An exposed strand edge poses a particular chemical problem for a binder: its backbone offers hydrogen bonds only to a closely aligned partner, while the greasy and charged side chains around it must be accommodated at the same time. The JAB domain-containing protein from Sphingobacterium presented such a site to a 126-residue nanobody. No binding measurements enter this account, and every structure and outcome is a prediction.

Target sequence: MENYYELNEIKVSYKPAFNLTERPLVNSSAKIAKLLRDIWDDDTIQLFETFKVIFLNAQIKILGVMDIGLGGTDSTPVDVRRIFSTALLCNSVNIILSHNHPSGNLQPSNADRLITSRIIEAGELLNIKVLDHIIITENGYLSFSDEGFM

Starting nanobody: QVQLVESGGGLVQAGDSLRLSCAASGRTKGILVIAWFRQAPGKEREFVAAINLIVDDTYYADSVRGRFTISKDNAKNTVNLRMNSLKSEDTAIYYCAAQKNFLVFEIFDEETYNYWGQGTQVTVSS

Modelled complex:
Amino acid sequence: MENYYELNEIKVSYKPAFNLTERPLVNSSAKIAKLLRDIWDDDTIQLFETFKVIFLNAQIKILGVMDIGLGGTDSTPVDVRRIFSTALLCNSVNIILSHNHPSGNLQPSNADRLITSRIIEAGELLNIKVLDHIIITENGYLSFSDEGFM
Amino acid sequence: QVQLVESGGGLVQAGDSLRLSCAASGRTKGILVIAWFRQAPGKEREFVAAINLIVDDTYYADSVRGRFTISKDNAKNTVNLRMNSLKSEDTAIYYCAAQKNFLVFEIFDEETYNYWGQGTQVTVSS
Repeated sequence: MENYYELNEIKVSYKPAFNLTERPLVNSSAKIAKLLRDIWDDDTIQLFETFKVIFLNAQIKILGVMDIGLGGTDSTPVDVRRIFSTALLCNSVNIILSHNHPSGNLQPSNADRLITSRIIEAGELLNIKVLDHIIITENGYLSFSDEGFM
Repeated sequence: QVQLVESGGGLVQAGDSLRLSCAASGRTKGILVIAWFRQAPGKEREFVAAINLIVDDTYYADSVRGRFTISKDNAKNTVNLRMNSLKSEDTAIYYCAAQKNFLVFEIFDEETYNYWGQGTQVTVSS
């Protein structure tokens, strides 16, 4: 009777005691791109790829911004599970994907298109909409939504 | 490498106001949240207030809401905590902290903050 099974315990809590900004801040690809450029590390935007997700509520207000791929020059696979677990913890129902191309080339790679499609499919199952995927370079941006890649 | 330096602490009377400042230097690009925490003698460190630098939304612990105001001063590149109607319970070492992520559910959690200042003492006498 002295052998106890160890039980896994998961505790989830969310206690927002604050008001979000009343103005929507991410309601066009240009505004999203400006926000992303303002926060992106100028020293590394031409050196290695990083992947950021913006988490939004139903009114398109920001609940979070998270780096996913903080690796070297090799792309790290995007962790789809981490994206959606974070979205659920934020009570996010809209997300924006983004990453930089160190080369300055705005064209999505085949890998970019494939991961975007997988994230969209996972979001559809969870009722979390991927609103856009923004590619950022030092001098410009590309919106998947604007250019018809989504 | 980010360095955070607090200033403005001191001894005040209950009911007084005090203004703390947090200056960040070094590789500060990409900091998305600056927060204040405090630790009273014999107690755990606790969240006080935070500002996300993305859209300047502010967040407060219930114990300071309505009395404290966190704000950004772009001219001085500082984040300030104005503390009004101070009480003896506000006596603590106040720490500035920063992180390069913003997640609304983590903003209260000291373990998510990567950069910390040395702290500044605030003492409120009754």

Residues are numbered sequentially along each chain, without an antibody numbering scheme. In the starting model, the binder's CDR3 paired with a target strand, Phe102 and Val104 making backbone hydrogen bonds to Val65 and Leu63, while Leu103 and Phe105 lay against the helix carrying the target's Thr86. In CDR1, Arg27 and Lys29 formed salt bridges with the target's Asp41 and Asp42. Each step altered the best design so far, the incumbent, and was judged against it.

The first step, I54K/F108M, made predicted binding far weaker. The binder's Ile54, in CDR2, had rested on the target's Leu35 and Val65, whereas Phe108 in CDR3 had only grazed the target's Lys15. The variant could not be placed reliably on the target. Burying a lysine against hydrocarbon is a plausible cause, although the two substitutions were not separated.

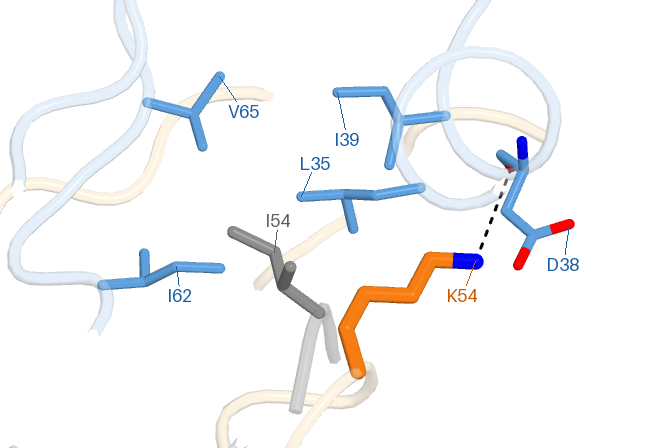
I54K beside the target's Leu35, Ile39 and Val65, with the old side chain gray, the new one orange and target residues blue. Throughout, dashed lines are the polar contacts of just the one model drawn; the description keeps to bonds found in a majority of the models.

L32V/V55H also brought a large predicted loss, with no dependable model of the complex. Leu32 in CDR1 had covered the target's Ile39 and Val65, and Val55 in CDR2 had brushed its Thr21 and Ile62. The shorter valine may have left that hydrophobic patch unfilled, or the histidine ring may have fitted poorly.

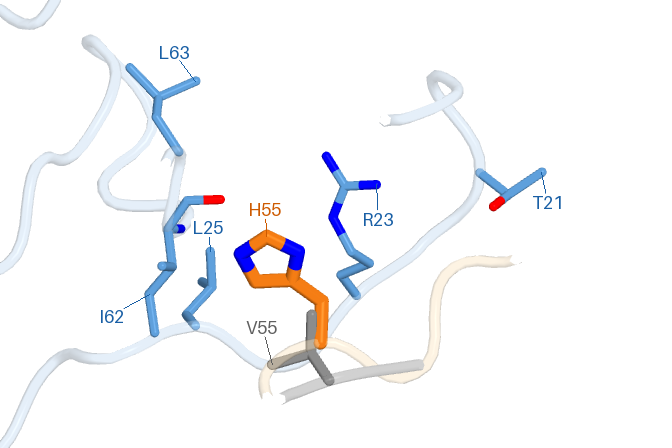
V55H among the target's Thr21, Arg23, Leu25 and Ile62.

R27F/Y59F was predicted to improve binding and became the incumbent. Position 27 gave up its salt bridge to the target's Asp41, leaving a phenylalanine that merely skimmed Asp43. In CDR2, Tyr59 had lacked a steady partner, but Phe59 settled against the target's Phe18 and Leu20. This new nonpolar contact may have outweighed the lost ion pair, though neither substitution was tested alone.

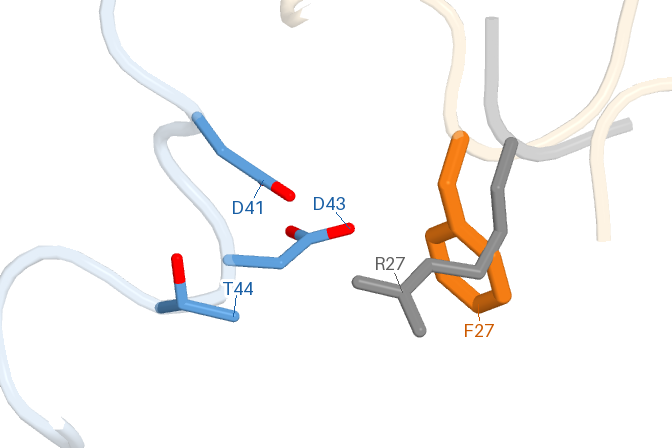
R27F near the target's Asp41, Asp43 and Thr44.

K29H/V104L was inferior by the score. Lys29 had lain along the target's Asp38 and Asp41 and paired with Asp42; histidine, shorter and mostly neutral, met only Asp43. Leu104 kept the backbone bond to the target's Leu63 but lost valine's contact with Cys90, and the binder's Phe105 left Thr86. Either the missing charge or the disturbed CDR3 packing could have been responsible.

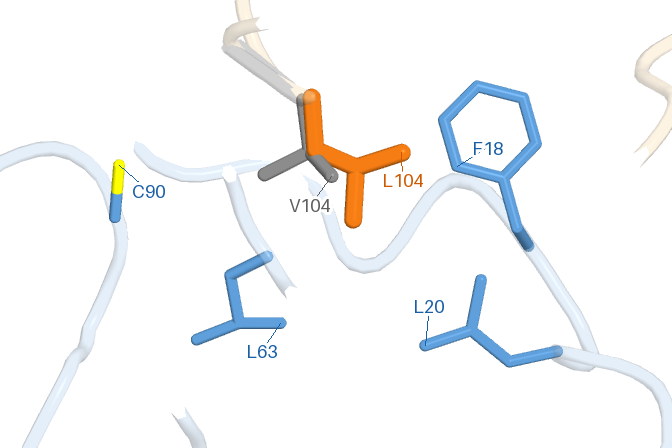
V104L with the target's Phe18, Leu20, Leu63 and Cys90.

With G30I, predicted binding was essentially unchanged, and the incumbent stayed. Gly30 in CDR1 had scarcely reached the target's Ile39, while isoleucine leaned on Asp41, and the binder's Lys29 added a hydrogen bond to the backbone of Asp38. A hydrocarbon side chain probably had little to gain beside a carboxylate.

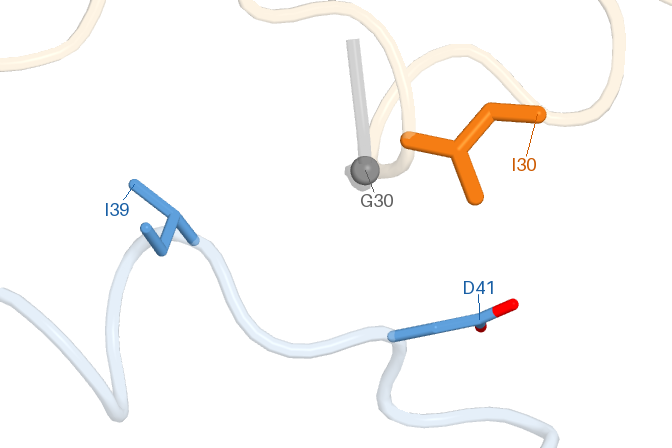
G30I next to the target's Ile39 and Asp41.

V55E produced a predicted gain and was carried forward. Where valine had made only glancing contacts, glutamate lay against the target's Leu25 and Ile62 and hydrogen-bonded to the Ile62 backbone. Its methylene groups suit nonpolar neighbours, while its carboxylate can accept a bond from an amide. The nanobody also shifted: its Asp57 left the target's Leu20 for a salt bridge with Lys61, its Gly30 bonded to the Ile39 backbone, and its Phe59 left Phe18. The substitution was isolated, but its benefit may have been spread across this rearrangement.

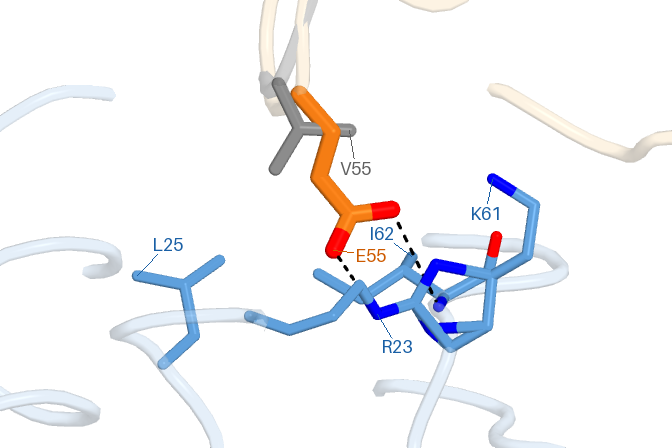
V55E with the target's Arg23, Leu25, Lys61 and Ile62, the old binder laid onto the new pose.

Predicted binding was weaker after F59G. Although Phe59 no longer had a steady partner, its removal moved the binder, and glycine came only marginally near the target's Ala17 and Phe18. The binder's Asn52 and Asp57 gained contact with Phe18, while Gly30 lost its backbone bond and Asn101 left the target's Met66. The flexibility of glycine may have loosened CDR2.

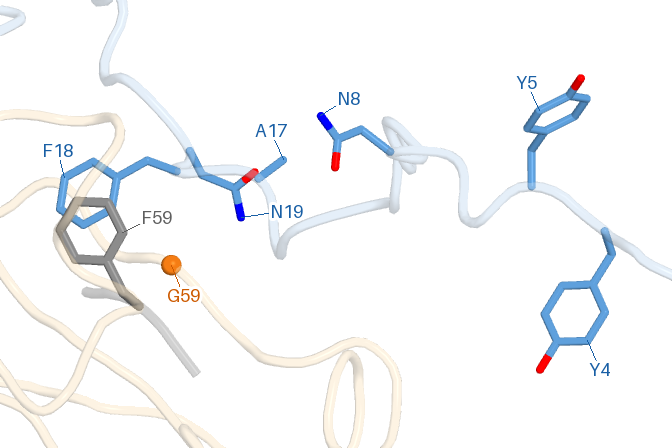
F59G near the target's Ala17, Phe18 and Asn19.

D57W was predicted to impair binding severely. The salt bridge to the target's Lys61 gave way to an indole lying against Leu20 and Arg23, with a hydrogen bond to the Asn19 backbone. In the altered pose, the binder's Glu55 lost its hold on the target's Ile62. The added surface apparently could not repay these losses.

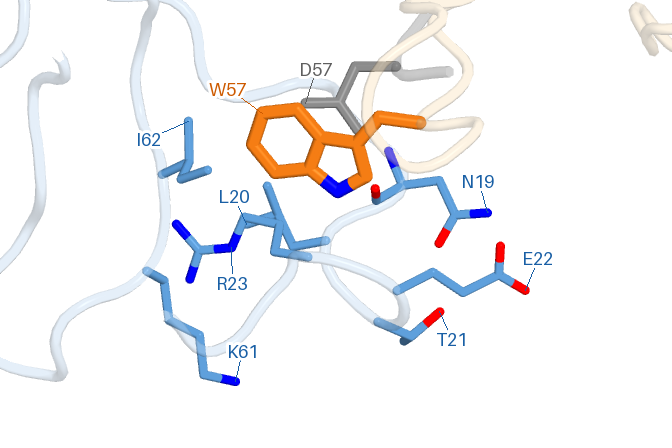
D57W amid the target's Asn19, Leu20, Arg23 and Lys61.

E55V/F59V was far inferior by the score. The restored Val55 only brushed the target's Thr21, Arg23 and Ile62, while Val59 met Phe18. The binder's Asp57 abandoned the target's Lys61 and returned to Leu20 and Thr21. This reversal supported the idea that Glu55 had set the pose, although Val59 may have shared the cost.

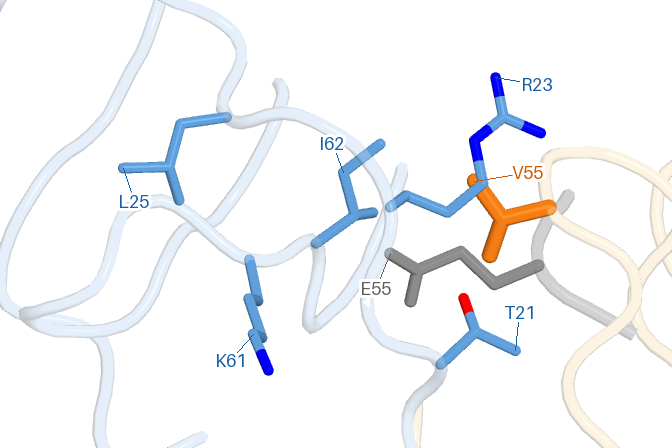
E55V with the target's Thr21, Arg23, Lys61 and Ile62.

A large predicted loss followed E55Y. Tyrosine still bonded to the backbone of the target's Ile62, but its ring lay against Arg23 and Pro24 instead of Leu25, and the binder's Ile54 came away from Leu35. The hydrogen bond alone was therefore insufficient; glutamate's slender shape or its charge near the target's Lys61 probably mattered too.

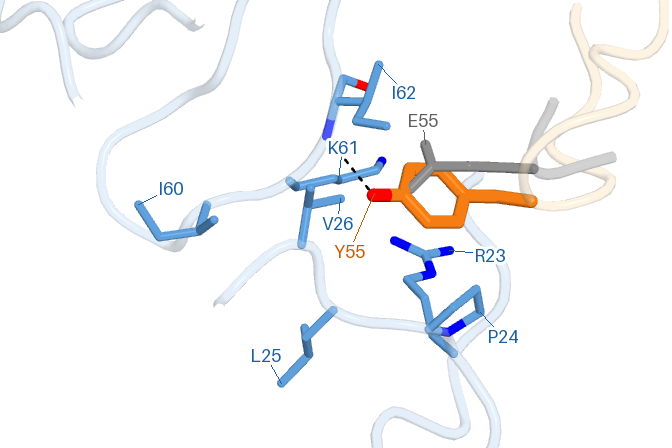
E55Y beside the target's Arg23, Pro24, Leu25 and Ile62.

T58I left the score about level and was not retained. Thr58 in CDR2 had made no steady contact, whereas Ile58 formed a backbone hydrogen bond with the target's Lys15, an interaction that does not directly involve the side chain. The binder's Gly30 meanwhile lost its bond to Ile39, perhaps offsetting any benefit.

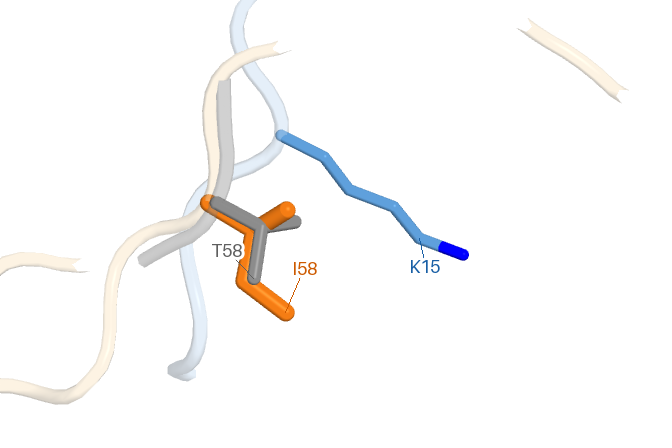
T58I near the target's Lys15, the old binder laid onto the new pose.

D57Y/F59W was predicted to impair binding. Tyr57 traded the salt bridge with the target's Lys61 for contact with Phe18, and the pose moved. Trp59, like the phenylalanine before it, found no lasting partner, so the extra aromatic bulk seemed to offer little in exchange for the charge.

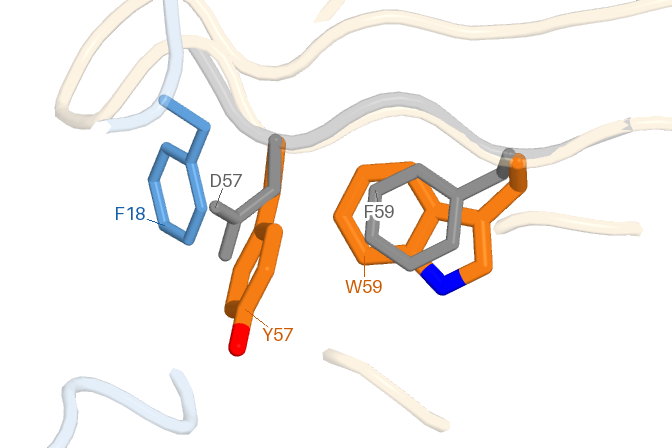
D57Y/F59W with the target's Phe18, the old binder laid onto the new pose.

For D57W/F59H, predicted binding was much weaker. Trp57 lay against the target's Phe18 in place of the Lys61 salt bridge, and His59 met Tyr14. As the binder shifted, its Ile54 and Asn101 lost contact with the target's Val65 and Met66. Since D57W alone had carried a large penalty, tryptophan was the likelier cause.

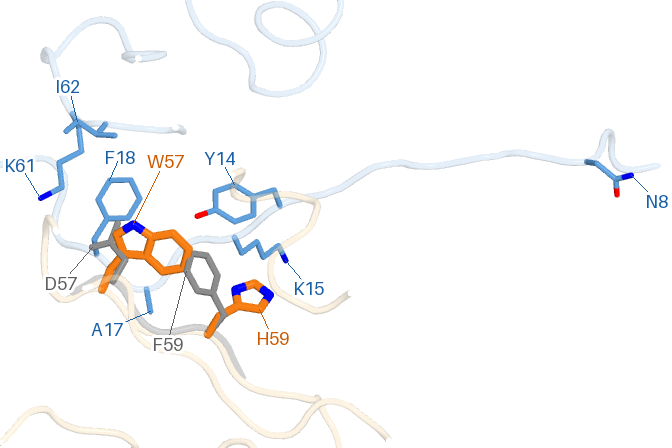
D57W/F59H among the target's Tyr14, Phe18 and Lys61.

F27R/N101E made predicted binding stronger and became the incumbent. Phe27 had simply rested against the target's Asp43; the restored arginine formed salt bridges with Asp41 and Asp43, matching the charge of that acidic loop. In CDR3, Glu101 kept asparagine's contacts with the target's Met66 and the Asp67 backbone, so the contacts revealed no advantage there. Gly30 lost its backbone bond, while the binder's Lys29 gained one to Trp40. Arginine offered the more evident explanation, but the credit could not be divided.

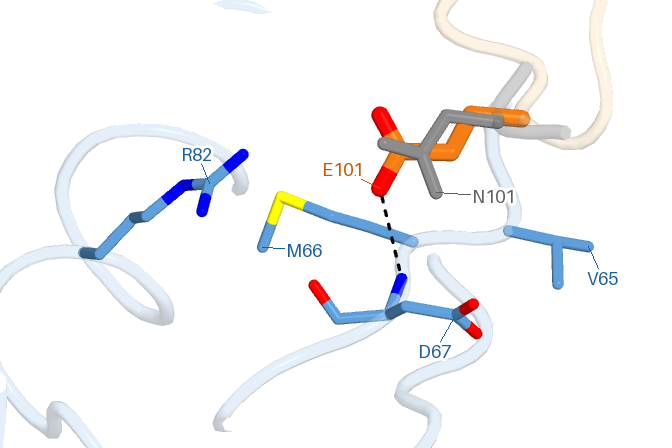
N101E with the target's Val65, Met66, Asp67 and Arg82.

D57Q resulted in a predicted loss. In this incumbent, Asp57 hydrogen-bonded to the target's Tyr14 and the Ala17 backbone, touched Pro16 and paired with Lys61. The longer, neutral glutamine instead met Phe18 and the Ile62 backbone. The pose shifted, and the binder's Glu55, Thr58 and Phe47 lost their respective contacts with the target's Lys61, Lys15 and Val12. A short, charged side chain thus appeared to hold the surrounding network together.

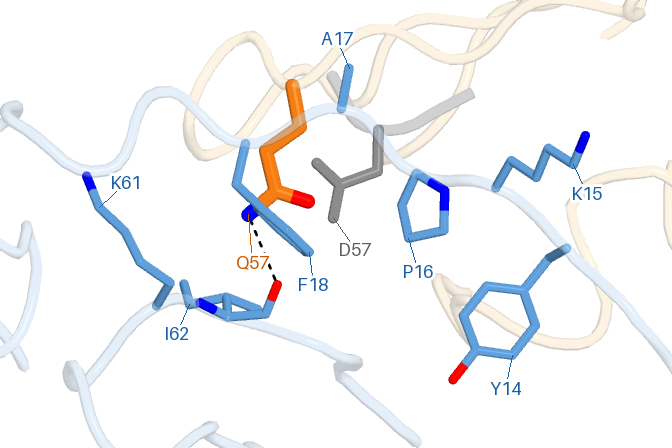
D57Q with the target's Tyr14, Ala17, Phe18, Lys61 and Ile62.

The best design overall was the incumbent established by F27R/N101E. It differed from the start by V55E/Y59F/N101E, had a confidently modelled interface, and was far superior by the score.

Final nanobody: QVQLVESGGGLVQAGDSLRLSCAASGRTKGILVIAWFRQAPGKEREFVAAINLIEDDTFYADSVRGRFTISKDNAKNTVNLRMNSLKSEDTAIYYCAAQKEFLVFEIFDEETYNYWGQGTQVTVSS

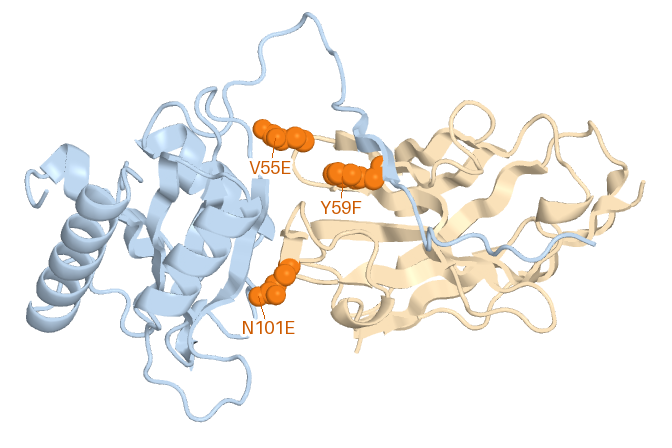
The whole final complex, with the target pale blue, the binder pale orange and side chains differing from the start as orange spheres.

The predictions favored a binder that paired with the target along separate strands. In CDR3, Phe102 and Val104 bonded to the backbone at Val65 and Leu63, with Leu103 and Phe105 covering the adjacent helix, although of these only position 104 was varied. Thr58 and the framework residues Tyr60 and Asp62 bonded to the target's backbone at Lys15, Ser13 and Lys11, with the binder's Phe59 against Tyr14. Aliphatic Leu32 and Ile54 suited the target's Leu35, Ile39 and Val65, and basic Arg27 and Lys29 suited its acidic loop from Asp41 to Asp43.

The clearest predicted preference was for glutamate at binder position 55 and aspartate at 57, both engaging the target's Lys61. The models argued against tyrosine at 55, aromatic or neutral replacements at 57, and glycine at 59. Less directly, because the substitutions came in pairs, they also disfavored a charge at 54, a shorter side chain at 32 and loss of the lysine at 29.